Scientist: The target is a helix-turn-helix transcriptional regulator from Actinomycetes.

Target sequence: MLANIGRAITGVVPSVQDRLARSAAELVATLAADCASRLVADARPATQSLFDRITDSIESTLGDPDLGPQAIADQNGVSLRYLHQLFQRQGTTVGRWIRSRRLDAARRELARPDALRREVSAVAARWGFTSASHFSRAFRETYGISPVQWRTQARAAAHSEQGHGA

Starting binder: PPDPFDLSNPEQLAEFELILLELENTWDLGGPAAVRRAIAALEREGRIGPRSVRQHLEALARTADDADARAFAREYLEEIR

Predicted complex (target, then binder):
């Protein structure tokens, strides 16, 4: 959102341009924050605090295959309808949020040096996926590459960095 | 519960949309098998009937963001005619 004003300043010498862009970005950020505060002030503190608490809880429970909208609503004492509205205000859904976080965690685990001998399905299960085929499709949809291919690529990169001596 | 939902009725439309959202969330979390289980559970709980299942699958096939979810809904519709 802030880039438009910073881009408008790009016509000056590079070092001055950097300082002007930083100052312009700070100014635009201040104006945007002020506008946002006035537009959402009455609702933001309570709903943002609850949203942050819920998403923190999700991060700590990603591996639980029973994690889902109903369990989260119950744990936080809100209706299922209200929970869905919280995530819709953020431009997402509870299920999309959880899946995204699980995929990210699995992607990181598959890239670890000791992951070569780990079954992709076991990594998927560890992060709460109950169907390996669903995991593979969602992973490819999100990252453009299958989990098996990703693990292989991460392995090849690690070999290059180690100064391959064999 | 209505079977099918009367979408001109605001209260019925709201429940219809909530169930549709629950199915989309279920798709995101567990894909085809999870959605089939969720529909079976909704039927067992008396929240939807056979016509409402078709009605929701038609909506999912038309409006789901995920192309695989849309294809799944169309396949399931063929299974239940």
């Amino acid at each position: 959102m802030l880039a438009n004003i910073g881009r408008a300043i790009t016509g000056v010498v590079p070092s001055v341009q950097d300082r002007l862009a930083r100052s312009a970005a700070e100014l635009v950020a201040t104006l945007a924050a002020d506008c946002a505060s006035r537009l959402v002030a009455d609702a933001r503190p309570a709903t943002q605090s609850l949203f942050d608490r819920i998403t923190d809880s999700i991060e700590s429970t990603l591996g639980d295959p029973d994690l889902g909208p109903q369990a989260i609503a119950d744990q936080n004492g809100v209706s299922l309808r209200y929970l869905h509205q919280l995530f819709q205000r953020q431009g997402t859904t509870v299920g999309r949020w959880i899946r995204s976080r699980r995929l990210d965690a699995a992607r990181r685990e598959l890239a670890r040096p000791d992951a070569l001998r780990r079954e992709v399905s076991a990594v998927a299960a560890r992060w709460g996926f109950t169907s390996a085929s669903h995991f593979s499709r969602a992973f490819r949809e999100t990252y453009g590459i299958s989990p098996v291919q990703w693990r292989t690529q991460a392995r090849a990169a690690a070999h290059s960095e180690q100064g391959h001596g064999a | 519960p209505p079977d099918p939902f009367d979408l001109s009725n605001p209260e019925q439309l709201a429940e219809f949309e909530l169930i549709l959202l629950e199915l989309e969330n279920t798709w995101d979390l567990g894909g085809p098998a999870a959605v089939r289980r969720a529909i079976a559970a909704l039927e067992r709980e008396g929240r939807i009937g056979p016509r409402s299942v078709r009605q929701h699958l038609e909506a999912l096939a038309r409006t789901a963001d995920d192309a695989d979810a849309r294809a799944f809904a169309r396949e399931y519709l063929e299974e239940i005619r």

All structures and binding effects discussed here are computed predictions, not measurements.

What does L18Y+L29F+D66A do to the starting binder, our first template?

Colleague: It is expected to hurt badly. In the template, L18 grazes the target's R81 and H84, L29 rests against its G95 and I98, and D66 forms a salt bridge with its R99. The mutant has no reliable pose, so crowding at 29 and the missing charge at 66 are only guesses at a cause.

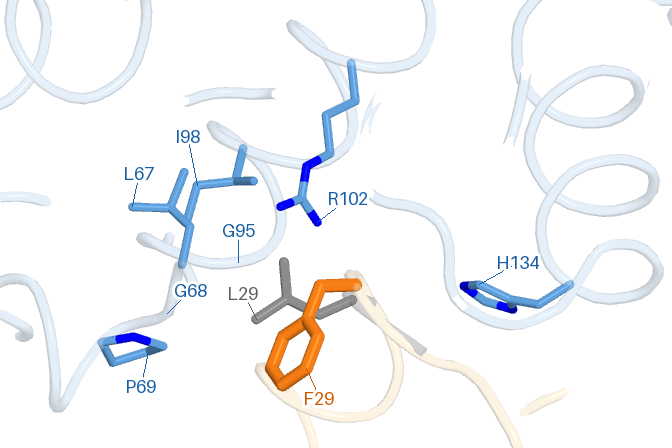
L29F laid onto the template's pose near target G95 and I98, with the old side chain gray, the new one orange and target residues blue. Dashes in these pictures mark polar contacts in a single prediction; the text follows the consensus of the predictions, so the two can differ.

Scientist: How about A14Q+L21A+D28N?

Colleague: That is predicted to destabilize the complex greatly. Binder position 14 gives up a faint touch on target R81, and alanine at 21 no longer reaches target H84. N28 keeps the backbone hydrogen bond to target H134 but, being neutral, loses the salt bridge with R99. Any of these losses could contribute.

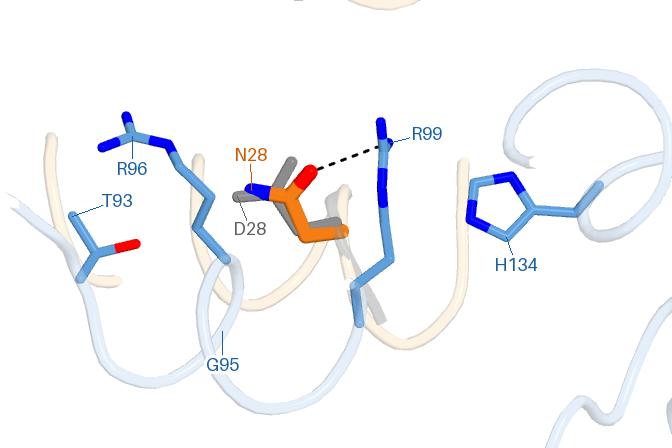
D28N beside target G95, R96, R99 and H134.

Scientist: And A14G+L18V+L29D?

Colleague: It should hurt severely, and the binder's placement becomes uncertain. Aspartate would put a charge where leucine met the target's G95 and I98, while glycine and valine tend to weaken a helix like the binder's first. Those are inferences from chemistry alone.

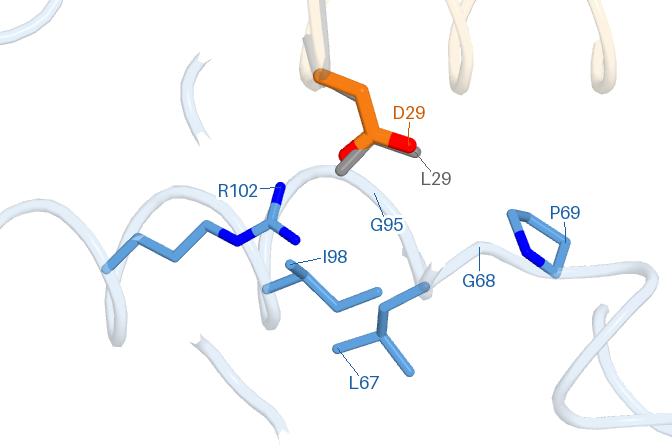
L29D laid onto the template's pose near target P69, G95 and I98.

Scientist: What happens with L18F+N25S+D65L?

Colleague: This mutant is predicted to stabilize the complex greatly and becomes the template. The pose shifts, and where L18 made only glancing contact, F18 lies against the target's L80, R81 and H84, a plausible seat for an aromatic ring. L65 trades a salt bridge with target R96 for packing against T92 and R96, and binder D28 now pairs with that arginine. S25 keeps the hydrogen bond to the target's G95 backbone but loses P69 and V94, so the edits need not all be beneficial.

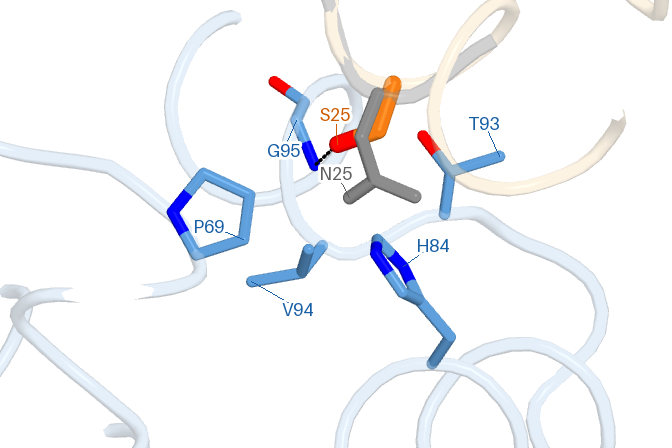
N25S near target P69, V94 and G95, with the old binder laid onto the new pose.

Scientist: From there, what about F16Y+E17Q+F18I?

Colleague: I expect it to hurt a great deal. I18 meets the target's R81 and Q85 but abandons L80 and H84, which the ring covered. In the shifted pose, binder D28 also loses its salt bridge to target R99. Q17 gains packing and a hydrogen bond at target L27, apparently too little to compensate, and position 16 has no lasting contact either way.

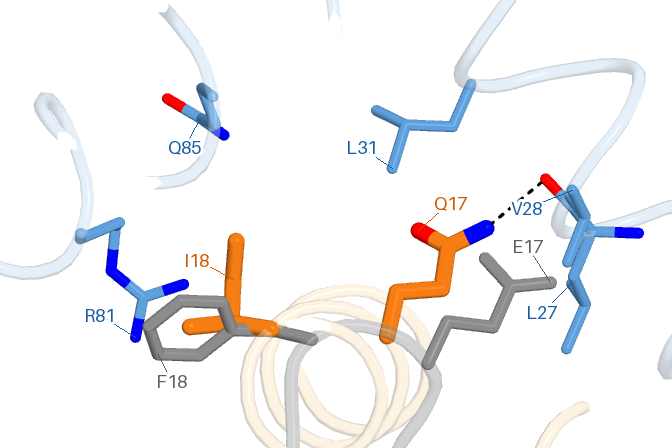
F18I and E17Q near target L27, R81 and Q85, with the old binder laid onto the new pose.

Scientist: How does W27Y+R62F fare?

Colleague: It is expected to help, and both edits enter the template. Y27 keeps tryptophan's hydrogen bond to target H134, which runs through the binder's backbone. R62 had no persistent partner, whereas F62 reaches target V12. As the pose moves, binder L13 and F16 settle against target T30 and L27. This wider nonpolar contact may outweigh the loss of binder D28's salt bridge to target R96.

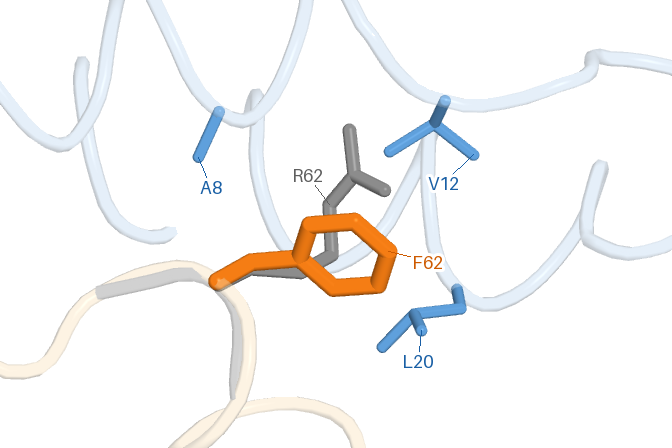
R62F near target A8, V12 and L20, with the old binder laid onto the new pose.

Scientist: What do you make of D28E+D68V?

Colleague: The pair is predicted to destabilize the complex. E28 keeps its charge and adds a hydrogen bond to the target's R96 backbone, but the salt bridge to R99 disappears. V68 replaces a like-charge approach to target E141 with packing, which sounds favorable yet does not rescue the mutant. Binder F16 also leaves target L27.

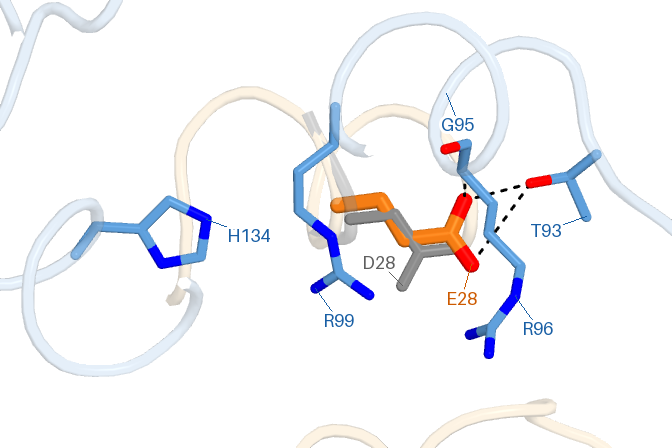
D28E among target T93, R96, R99 and H134.

Scientist: And A14V+D28E?

Colleague: This too is expected to hurt. V14 retains the backbone hydrogen bond to target R81 and adds side-chain contact there. E28 touches target R99 without forming aspartate's salt bridge, and binder L21 loses target Q88. The edit shared with the previous mutant makes glutamate a suspect, though it never appears alone.

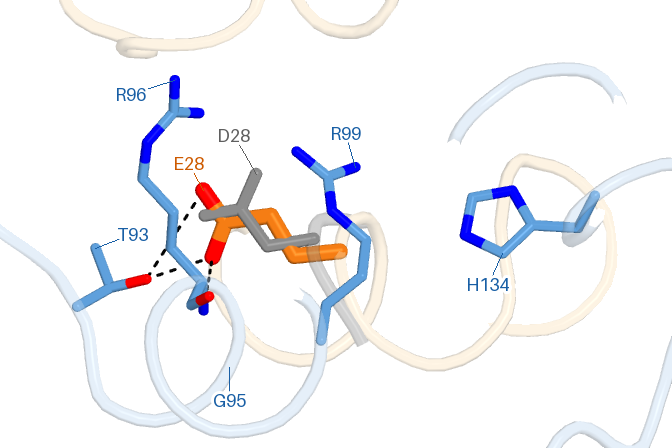
D28E beside target G95, R96 and R99.

Scientist: What does E17T+S25N+L29Y give?

Colleague: The prediction is that it strongly destabilizes the complex. T17 escapes the like charge of target D34, N25 adds a hydrogen bond to target T93, and Y29 spreads beyond target G95 and I98 to L67, G68 and P69. However, binder A14, F16 and L21 lose their holds on target R81, L27 and Q88. Perhaps the bulky ring gains local contact at the expense of the rest of the helix.

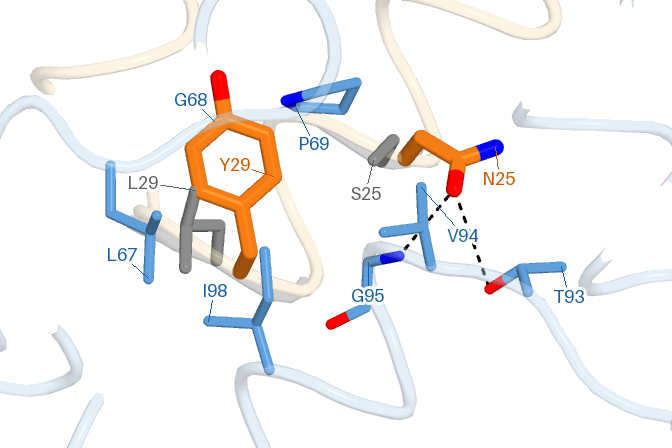
L29Y and S25N near target L67, P69, T93, G95 and I98.

Scientist: What about L21T+S25N+D66N?

Colleague: That combination is predicted to stabilize the complex, so it becomes the template. Restored N25 keeps serine's hydrogen bond to the target's G95 backbone, adds one to T93 and rests against P69. T21 stays on target H84 but releases Q88. N66 exchanges a salt bridge with target R99 for packing there and a hydrogen bond to R96. Binder E22 also regains target L80. Since S25N was in the previous mutant too, its companions evidently matter.

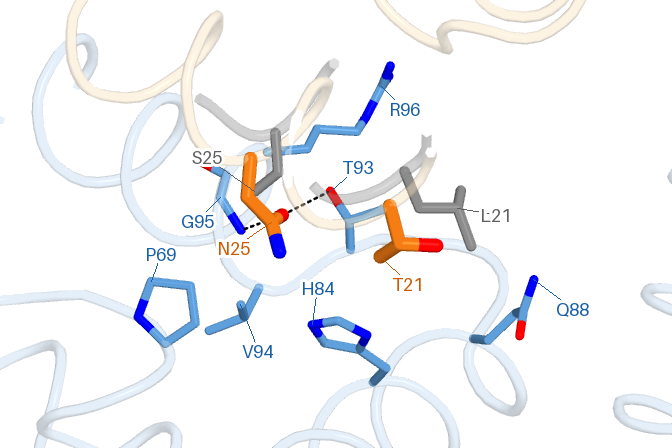
S25N and L21T near target P69, H84, Q88, T93 and G95.

Scientist: How does L7Y+L29M+L77V compare?

Colleague: It is expected to hurt considerably. Y7 loses leucine's contact with target L27, M29 keeps the same neighbors, target G95 and I98, and position 77 stays off the interface. The pose shifts, breaking the hydrogen bonds from binder D28 to target H134 and binder N66 to target R96. The contacts don't reveal which edit causes that movement.

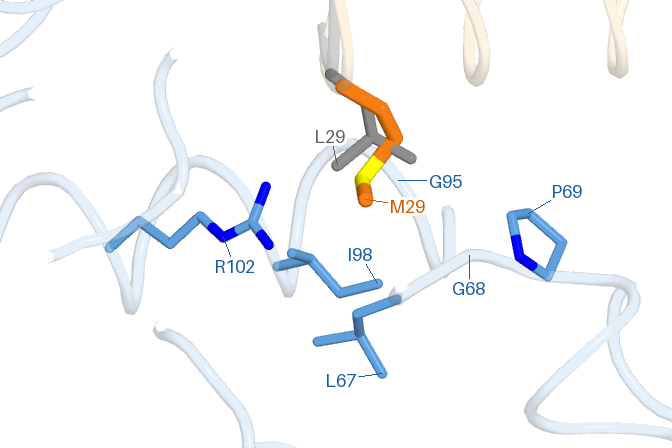
L29M beside target P69, G95 and I98.

Scientist: And D28E+T63F+L65D?

Colleague: A large destabilization of the complex is predicted. Here E28 preserves aspartate's contacts, including the salt bridge to target R99, so losing that bridge cannot explain every glutamate result. F63 reaches target M1, I5 and L27, where threonine only brushed V28 and L31. D65 pairs with target R96 but gives up leucine's packing on T92 and R96, and binder N66 loses its hydrogen bond. That site may prefer a nonpolar partner at 65.

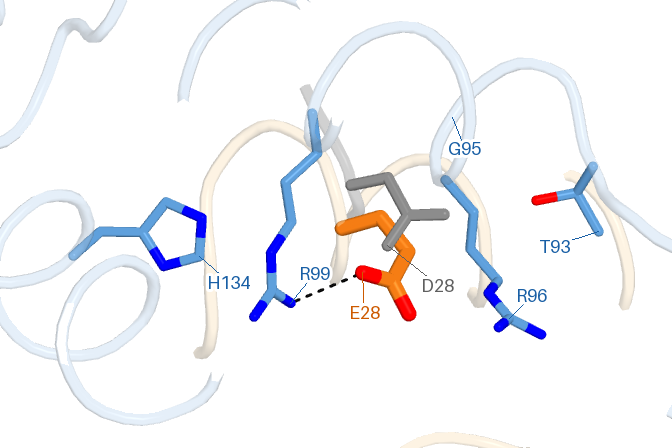
D28E near target R96, R99 and H134.

Scientist: What is the outlook for E24A+Y27F+D68M?

Colleague: It should hurt substantially. A24 loses only a light touch on target T93, and F27 keeps tyrosine's contacts with target H134. M68 lies along target R137, A138 and E141 and removes the charge repulsion, but also the salt bridge that D68 makes with R99 in this template. Binder L65 slips off target T92 as well. The acid at 68 may be worth its awkward neighbor.

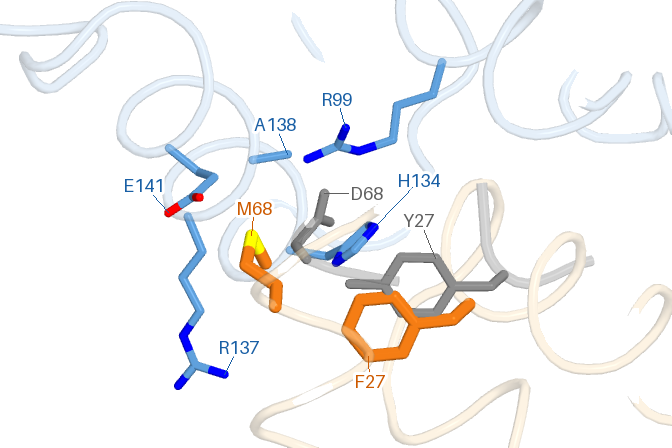
D68M and Y27F near target R99, H134, R137 and E141.

Scientist: Suppose we take N25I+D28Y+P32Y?

Colleague: The complex is predicted to be much less stable. I25 touches more of the target but cannot make asparagine's side-chain hydrogen bonds to T93 and G95. Y28 loses the salt bridge to target R99, and Y32 loses proline's slight contact with target H134 and R137. The pose shifts, and binder E22 leaves target L80 and H84. Added bulk seems a poor replacement for these polar links.

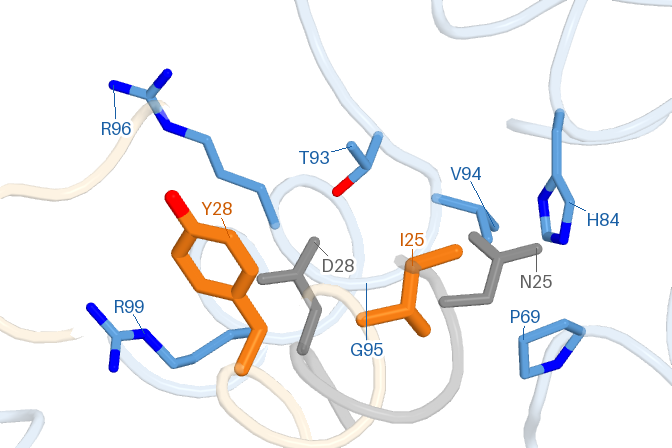
N25I and D28Y near target P69, T93, G95 and R99.

Scientist: What about A14I+E22Q+R54S?

Colleague: It is expected to hurt markedly, and the contacts hardly explain why. I14 skims target R81 as alanine did, and position 54 has no regular target partner before or after. Q22 keeps target L80 and the hydrogen bond to H84, losing only its packing against that histidine. Altered charge or binder stability might be involved.

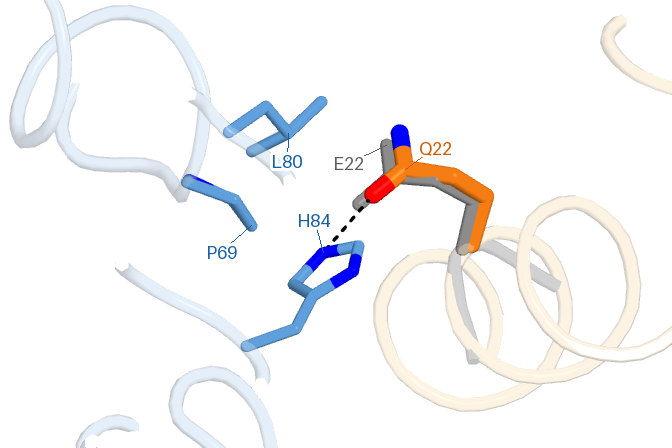
E22Q beside target P69, L80 and H84.

Scientist: And D28S+L65N+E78R?

Colleague: These edits are predicted to destabilize the complex severely, leaving no dependable pose. In the template, D28 and L65 both lean on target R96, and D28 pairs with R99, while E78 is off the interface. Removing the acid and the nonpolar side chain together could undermine that patch.

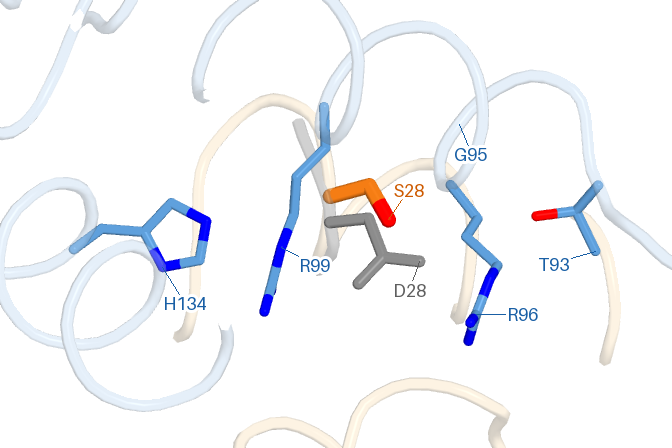
D28S laid onto the template's pose near target G95, R96 and R99.

Scientist: How does D28L+G30A turn out?

Colleague: It is expected to hurt a lot. L28 still touches target R96 and R99 but loses G95, the salt bridge and the backbone hydrogen bond to H134. A30, like glycine, only grazes target T130 and H134. The pose moves, and binder L65 loses target T92. Leucine probably suits this positive patch poorly, though alanine could also strain the end of the binder's helix.

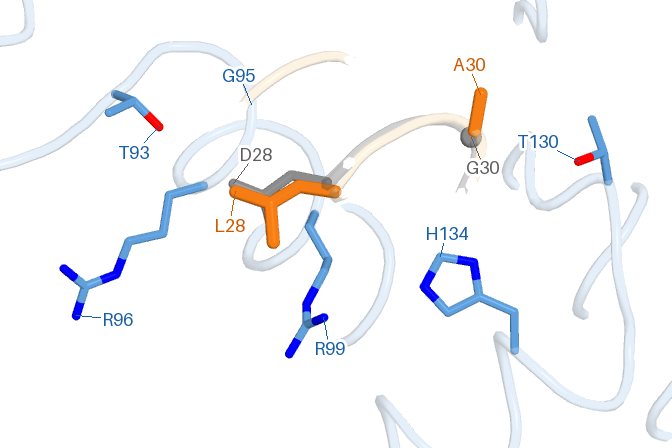
D28L and G30A near target R96, R99, T130 and H134.

Scientist: Which design is best overall?

Colleague: The template carrying L18F+L21T+W27Y+R62F+D65L+D66N, with N25 restored. It is predicted to bind far better than the start, with a confidently modelled interface.

Final binder: PPDPFDLSNPEQLAEFEFILTELENTYDLGGPAAVRRAIAALEREGRIGPRSVRQHLEALAFTALNADARAFAREYLEEIR

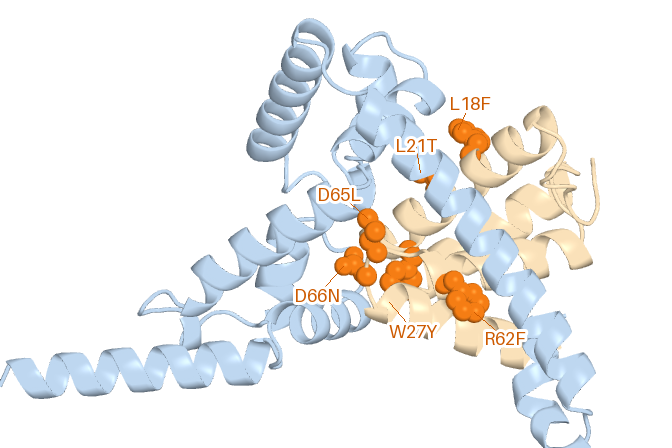
The final complex, with the target pale blue, the binder pale orange and side chains that differ from the start as orange spheres.

Scientist: So what does this target want from a binder?

Colleague: The predictions favor a first helix carrying most of the interface. It has an aromatic F18 against the target's L80, R81 and H84, with binder T21 and E22 also meeting that histidine. Position 25 suits a small hydrogen-bonding side chain facing target T93 and G95, asparagine in the best design. Binder Y27 meets target H134, a short acid at 28 pairs with target R99, and leucine at 29 covers target G95 and I98.

Around that core, the favored design places nonpolar L65 against the target's T92 and R96, polar N66 beside R96 and R99, and acidic D68 by R99. Binder L7, L13, F16 and F62 extend the nonpolar contact to the target's helix bearing A24, L27 and T30.

The predictions argue against replacing binder D28, even with glutamate, or L29, even with methionine, and against adding bulk at the cost of polar links. Every mutant combines edits, so these are patterns rather than isolated effects.